Mutational refinement of a nanobody against a bacterial flagellar protein

The target was a flagellar system protein from Pseudomonadota, possibly a single domain of it.

Target sequence: MYTLNNELENLLTNVVNQAQQGGKVMLDSVPVDPNMLNQFQSTMPQVKEQMKAAGKDPVLLMPPQLRPLLARYARLFAPGLHVLSYNEVPDELELKIMGALM

Starting nanobody: QVQLVESGGGLVQAEGSLRLSCLVSGDTLDYVAIGWYRQAPGKQREFVARIIGRDTISYADSVRGRFTISKDNSKKTLYLQMGSLQPEDTAVYYCRLQGRYDYWGQGTQVTVSS

The site comprised helical Tyr86 and Asn87, the loop from Val89 to Ala100, and neighbours including Thr3. It combined hydrophobic side chains with exposed backbone and the acidic Asp91 and Glu94. Numbering is sequential along each chain rather than by an antibody scheme. All structures and effects on binding were computed, not measured. Each variant was made from the current lead, initially the starting nanobody.

1. In CDR3, Gly99 was changed to Ala and Arg100 to Lys. Both had grazed target Ile97, and the arginine also target Met98 and Gly99. Predicted binding was reduced. The variant could not be placed reliably, leaving the cause unclear.

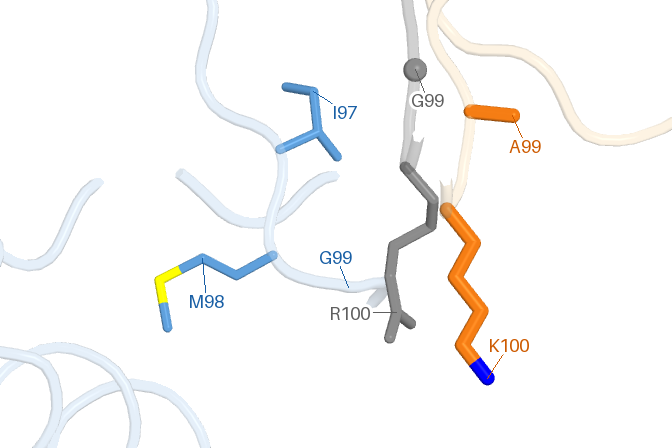
Gly99 to Ala and Arg100 to Lys beside target Ile97, Met98 and Gly99, with old side chains gray, new ones orange and target residues blue. These views use one predicted model apiece and draw its polar contacts as dashes; the text counts only contacts that most of the models share.

2. Arg50 to Met was paired with Arg96 to His. Binder Arg50 had hydrogen-bonded to the backbone of target Pro90, Asp91 and Leu93, while Arg96 formed a salt bridge with target Glu94. The pair reduced predicted binding. No dependable pose emerged, but methionine cannot donate such bonds, and histidine is shorter than arginine and mostly uncharged.

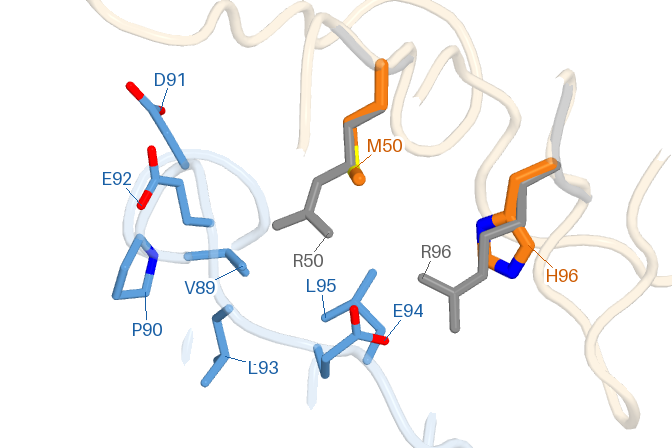
Arg50 to Met and Arg96 to His, overlaid on the lead's pose, along target Val89 to Leu95.

3. Binder Leu29, which brushed target Asn6, was changed to Ile, and Arg100, at the fringe of target Ile97 to Gly99, to Ser. Predicted binding was reduced. The pose was uncertain, and such faint original contacts offered no explanation.

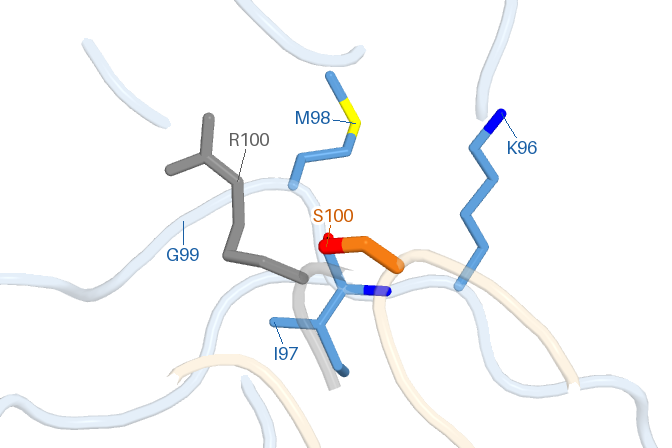
Arg100 to Ser beside target Lys96 to Gly99.

4. Val32 to Ile in CDR1 accompanied Arg100 to Tyr. The valine had rested against target Thr3, Tyr86 and Ile97, whereas the arginine only skirted the target loop. Predicted binding was essentially unchanged, and the starting nanobody remained the current lead. Isoleucine kept the same partners and tyrosine settled against target Met98, apparently without net benefit.

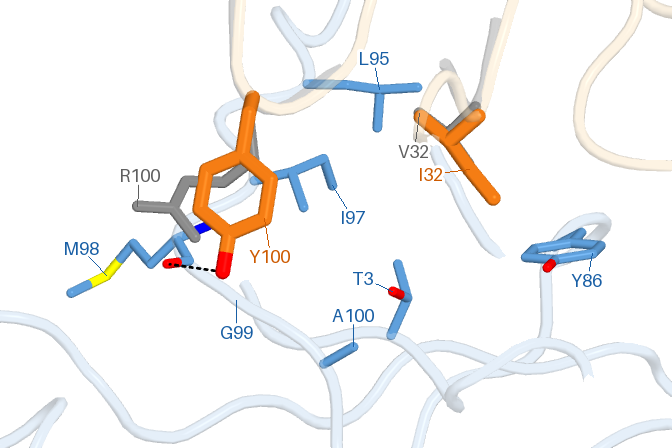
Val32 to Ile and Arg100 to Tyr with target Thr3, Tyr86, Ile97 and Met98.

5. Ile52 to Asn altered a CDR2 residue lying against target Tyr86, Val89 and Leu95, while Arg100 to Val altered a loose neighbour of target Met98. A reduction in predicted binding followed. The new contacts were unresolved, but a polar amide plausibly suited that hydrophobic patch poorly.

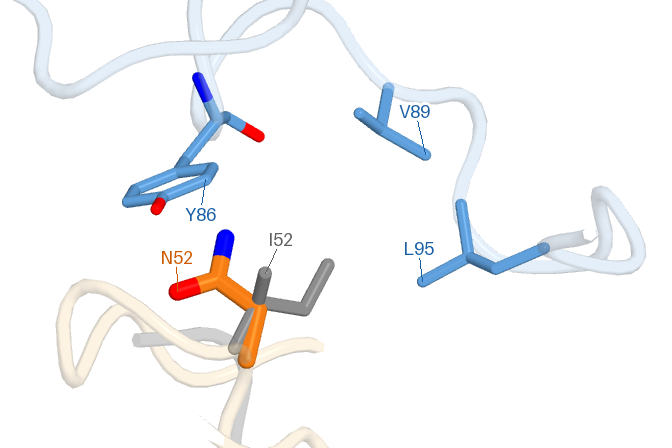
Ile52 to Asn, overlaid on the lead's pose, with target Tyr86, Val89 and Leu95.

6. Binder Ala33 was mutated to Leu and Gly99 to Asp; they had lightly touched target Leu95 and Ile97, respectively. Predicted binding was reduced, with no trustworthy pose. Crowding by leucine or a charge beside a hydrophobic residue could have been responsible.

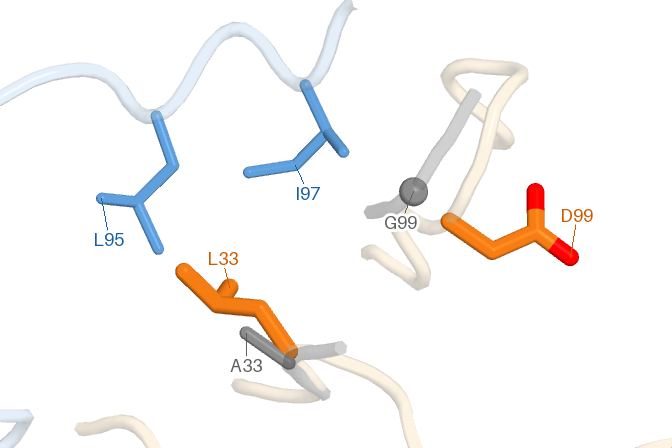
Ala33 to Leu and Gly99 to Asp, overlaid on the lead's pose, with target Leu95 and Ile97.

7. Ile52 to His and Thr56 to Ser replaced two partners of target Tyr86, the isoleucine also meeting target Val89 and Leu95. This variant showed reduced predicted binding. Its placement was uncertain, although both mutations removed aliphatic surface that had probably helped cover the tyrosine.

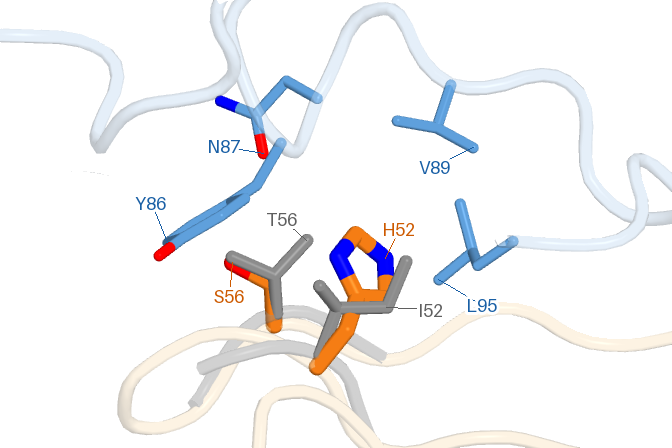
Ile52 to His and Thr56 to Ser, overlaid on the lead's pose, with target Tyr86, Asn87, Val89 and Leu95.

8. Binder Gly53, marginally touching target Tyr86, was changed to His, and Gly99, marginally touching target Ile97, to Arg. Predicted binding stayed about the same, and neither mutation was kept. Without a reliable pose, it was unclear how the larger side chains were accommodated.

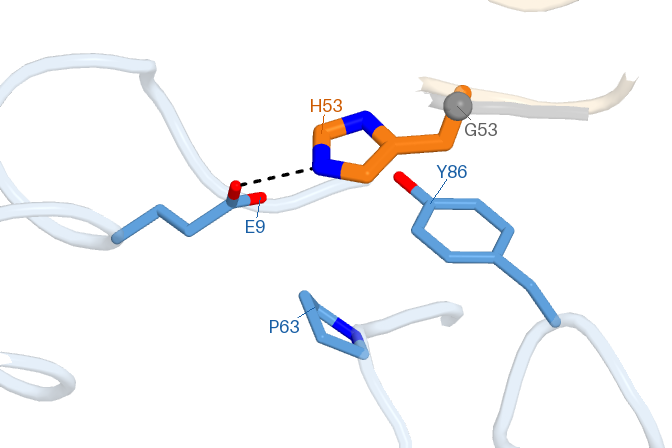
Gly53 to His near target Glu9, Pro63 and Tyr86.

9. Val32 to Ile was combined with Asp102 to Asn in CDR3. The valine had contacted target Thr3, Tyr86 and Ile97, while the aspartate had no stable partner. Predicted binding was greatly improved, and this variant became the current lead. Ile32 additionally reached target Leu95, and Asn102 hydrogen-bonded to target Glu94 and the Leu95 backbone. Binder Gly99 gained a backbone-to-backbone hydrogen bond with target Ile97, although binder Phe47, Arg50 and Ser58 lost some packing. Replacing a negative charge near Glu94 with a hydrogen-bond donor probably helped, particularly as Ile32 had brought no gain in variant 4, but neither mutation was tested alone.

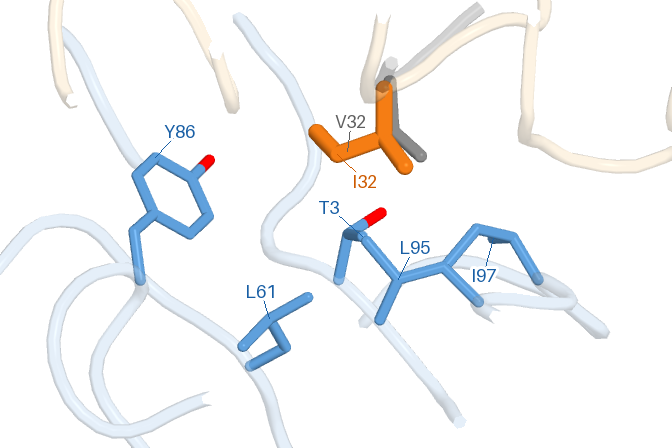
Val32 to Ile among target Thr3, Leu61, Tyr86, Leu95 and Ile97.

10. In the new lead, Thr56 lay against target Tyr86 and Asn87, and Arg100 grazed target Lys96 and Ile97. Changing Thr56 to Ile and Arg100 to Lys sharply reduced predicted binding. No pose was secure, but threonine's small, partly polar side chain may have fitted better beside Asn87.

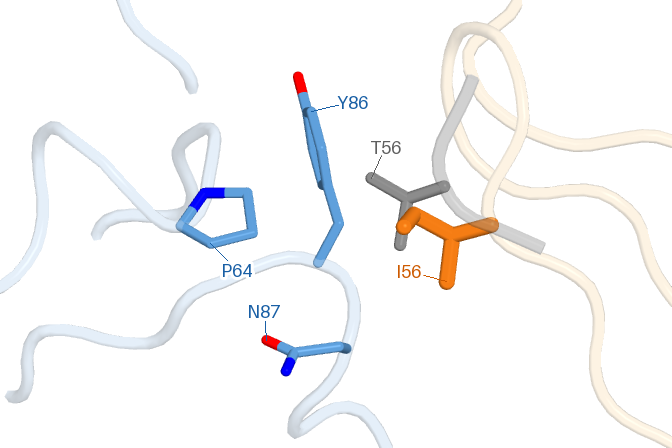
Thr56 to Ile with target Pro64, Tyr86 and Asn87.

11. Ile52 to Arg, facing target Tyr86, Val89 and Leu95, was tried with Arg100 to Lys, at the edge of target Lys96 and Ile97. Predicted binding was greatly reduced. The complex could not be modelled confidently, though burying a charge in the hydrophobic patch was a likely cost.

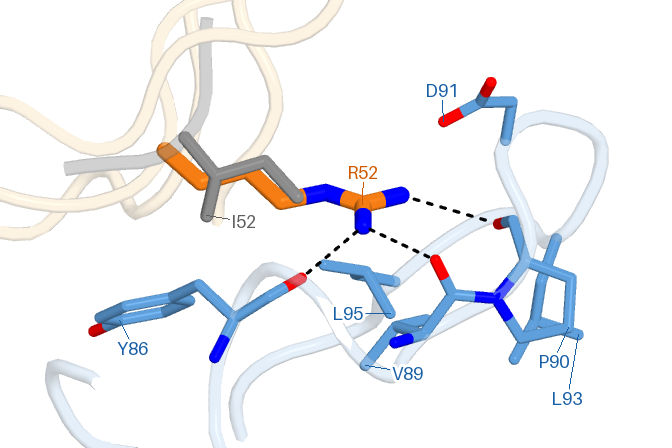
Ile52 to Arg with target Tyr86, Val89, Asp91 and Leu95.

12. Binder Gly53, just touching target Tyr86, was changed to Met, and Gln98, resting on target Leu95, to Leu. The result was a large reduction in predicted binding. Contacts could not be assigned; added bulk in CDR2 or loss of a polar group near the target backbone may have contributed.

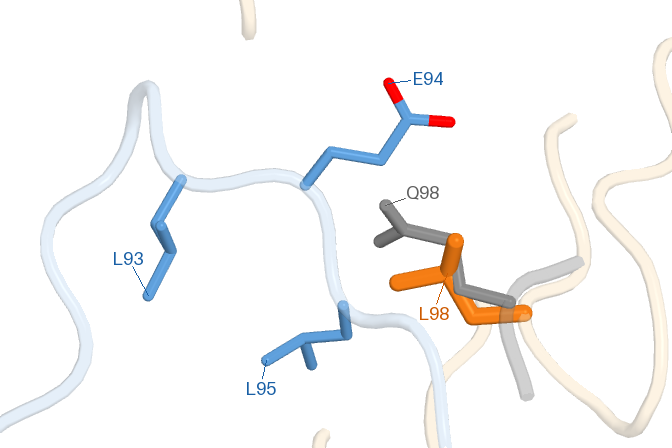
Gln98 to Leu, overlaid on the lead's pose, with target Leu93, Glu94 and Leu95.

13. Ile32 to Phe and Gln98 to Arg enlarged two partners of target Leu95, the first also contacting target Thr3, Tyr86 and Ile97. Together they strongly reduced predicted binding. The pose was doubtful, but the space around Leu95 was perhaps too tight for them.

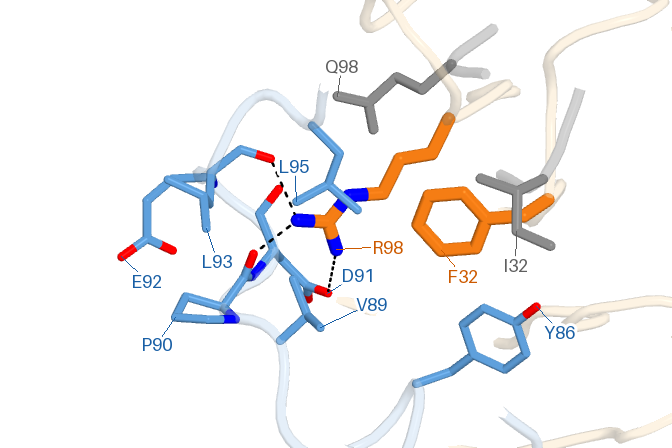
Ile32 to Phe and Gln98 to Arg with target Tyr86, Val89 to Leu93, and Leu95.

14. Arg100 to Tyr was paired with Tyr101 to Gly. The arginine had skimmed target Lys96 and Ile97, and the original tyrosine made no lasting contact. Predicted binding improved, making this the current lead, with Ile32 and Asn102 retained. Tyr100 lay along target Ile97, Met98 and Gly99, and its backbone hydrogen-bonded to target Lys96, which binder Gly101 brushed. Since Tyr100 had given no gain in variant 4, it may have needed the flexible glycine or the anchoring by Asn102.

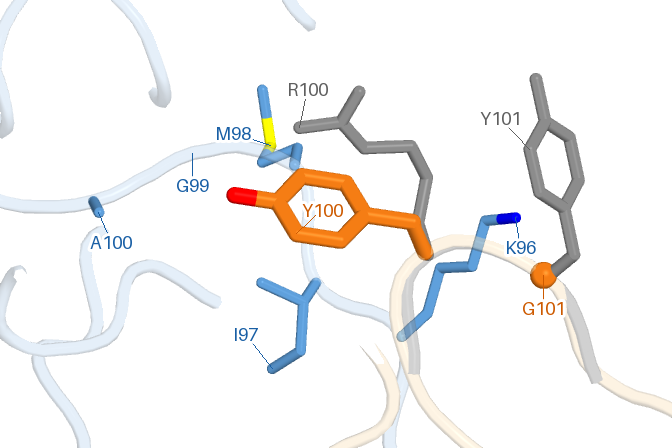
Arg100 to Tyr and Tyr101 to Gly along target Lys96 to Ala100.

15. Binder Ile52, seated on target Tyr86, Val89 and Leu95, was changed to Val, and Gly53, scarcely reaching Tyr86, to Ser. Predicted binding was markedly reduced. Serine now met target Tyr86 and binder Arg50 regained target Leu95, but valine fell short of Val89. Incomplete filling of the patch, or lost glycine flexibility, probably outweighed those additions.

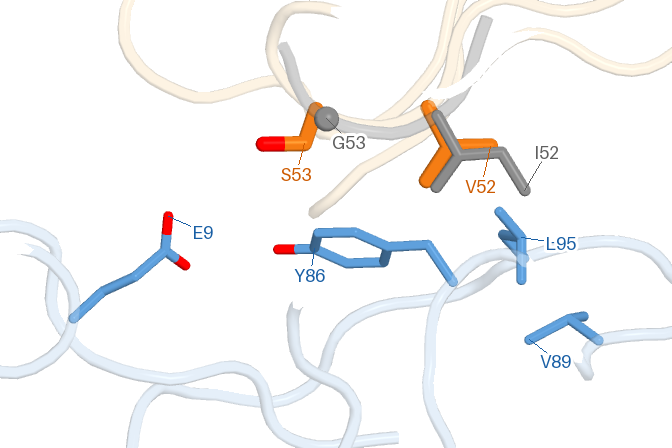
Ile52 to Val and Gly53 to Ser with target Glu9, Tyr86, Val89 and Leu95.

16. Arg50 to Lys accompanied Gly101 to Asn. The arginine had hydrogen-bonded to the backbone of target Pro90 and Leu93, and the glycine had grazed target Lys96. Predicted binding was much reduced. Lysine instead contacted target Asp91 and bonded to its backbone, binder Ile52 lost target Val89 and Leu95, and Asn101 remained peripheral. Arginine's ability to bridge separate carbonyls may have held the neighbouring packing in place.

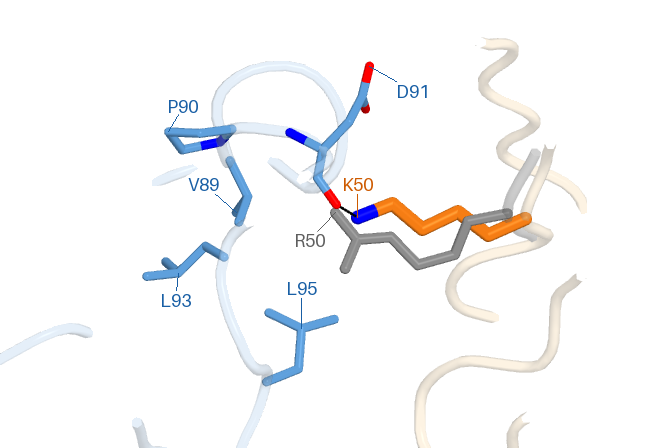
Arg50 to Lys with target Val89, Pro90, Asp91, Leu93 and Leu95.

17. Binder Ile52 and Gly53 were both changed to Leu. The former had covered target Tyr86, Val89 and Leu95, while the latter hardly met Tyr86. This greatly reduced predicted binding and gave no reliable pose. Altered branching at position 52 or crowding at 53 could have been the cause.

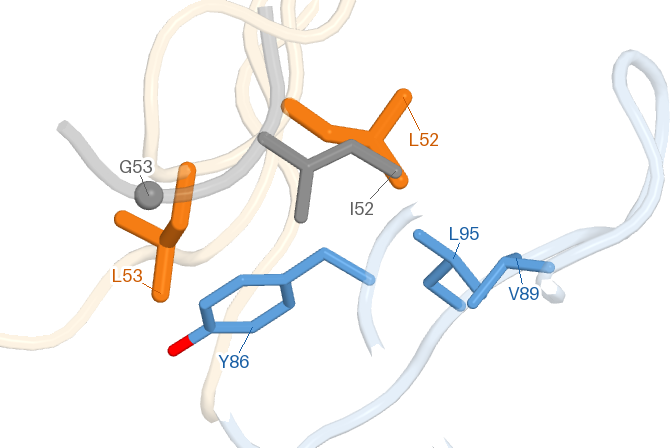
Ile52 to Leu and Gly53 to Leu with target Tyr86, Val89 and Leu95.

The best design was variant 14, carrying Val32 to Ile, Arg100 to Tyr, Tyr101 to Gly and Asp102 to Asn. Its predicted binding was greatly improved over the start, and its interface was modelled with moderate confidence.

Final sequence: QVQLVESGGGLVQAEGSLRLSCLVSGDTLDYIAIGWYRQAPGKQREFVARIIGRDTISYADSVRGRFTISKDNSKKTLYLQMGSLQPEDTAVYYCRLQGYGNYWGQGTQVTVSS

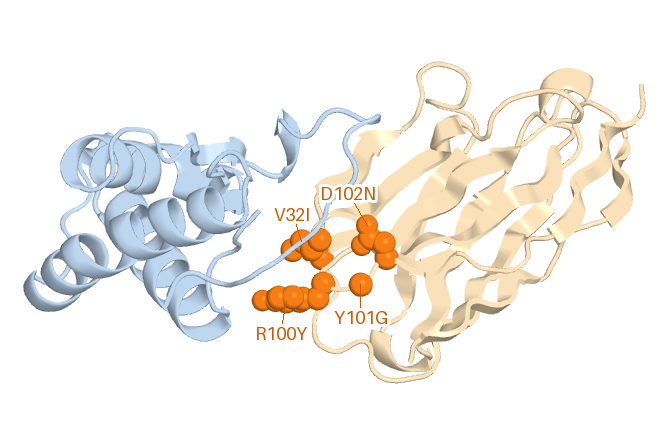
The final complex, with the target pale blue, the binder pale orange and side chains that differ from the start as orange spheres.

The predictions favoured a binder that covered the hydrophobic surface around target Tyr86 and Leu95 with medium-sized aliphatic side chains, Ile32 and Ile52, flanked by Thr56. Along the target loop, they favoured binder Arg50 bonding to backbone carbonyls, with positive Arg96 and neutral Asn102 engaging target Glu94. In CDR3, Gln98 rested on target Leu95, Gly99 paired with the target backbone, and aromatic Tyr100, followed by glycine, extended the interface across target Met98.

Because mutations came in pairs, individual preferences remained inferences. The predictions nonetheless argued against an acidic residue at binder position 102, against replacing Arg50 even with lysine, and against enlarging Ile32 and Gln98 together. Every variant that replaced Ile52, whether with a polar, charged or similar aliphatic residue, had reduced predicted binding.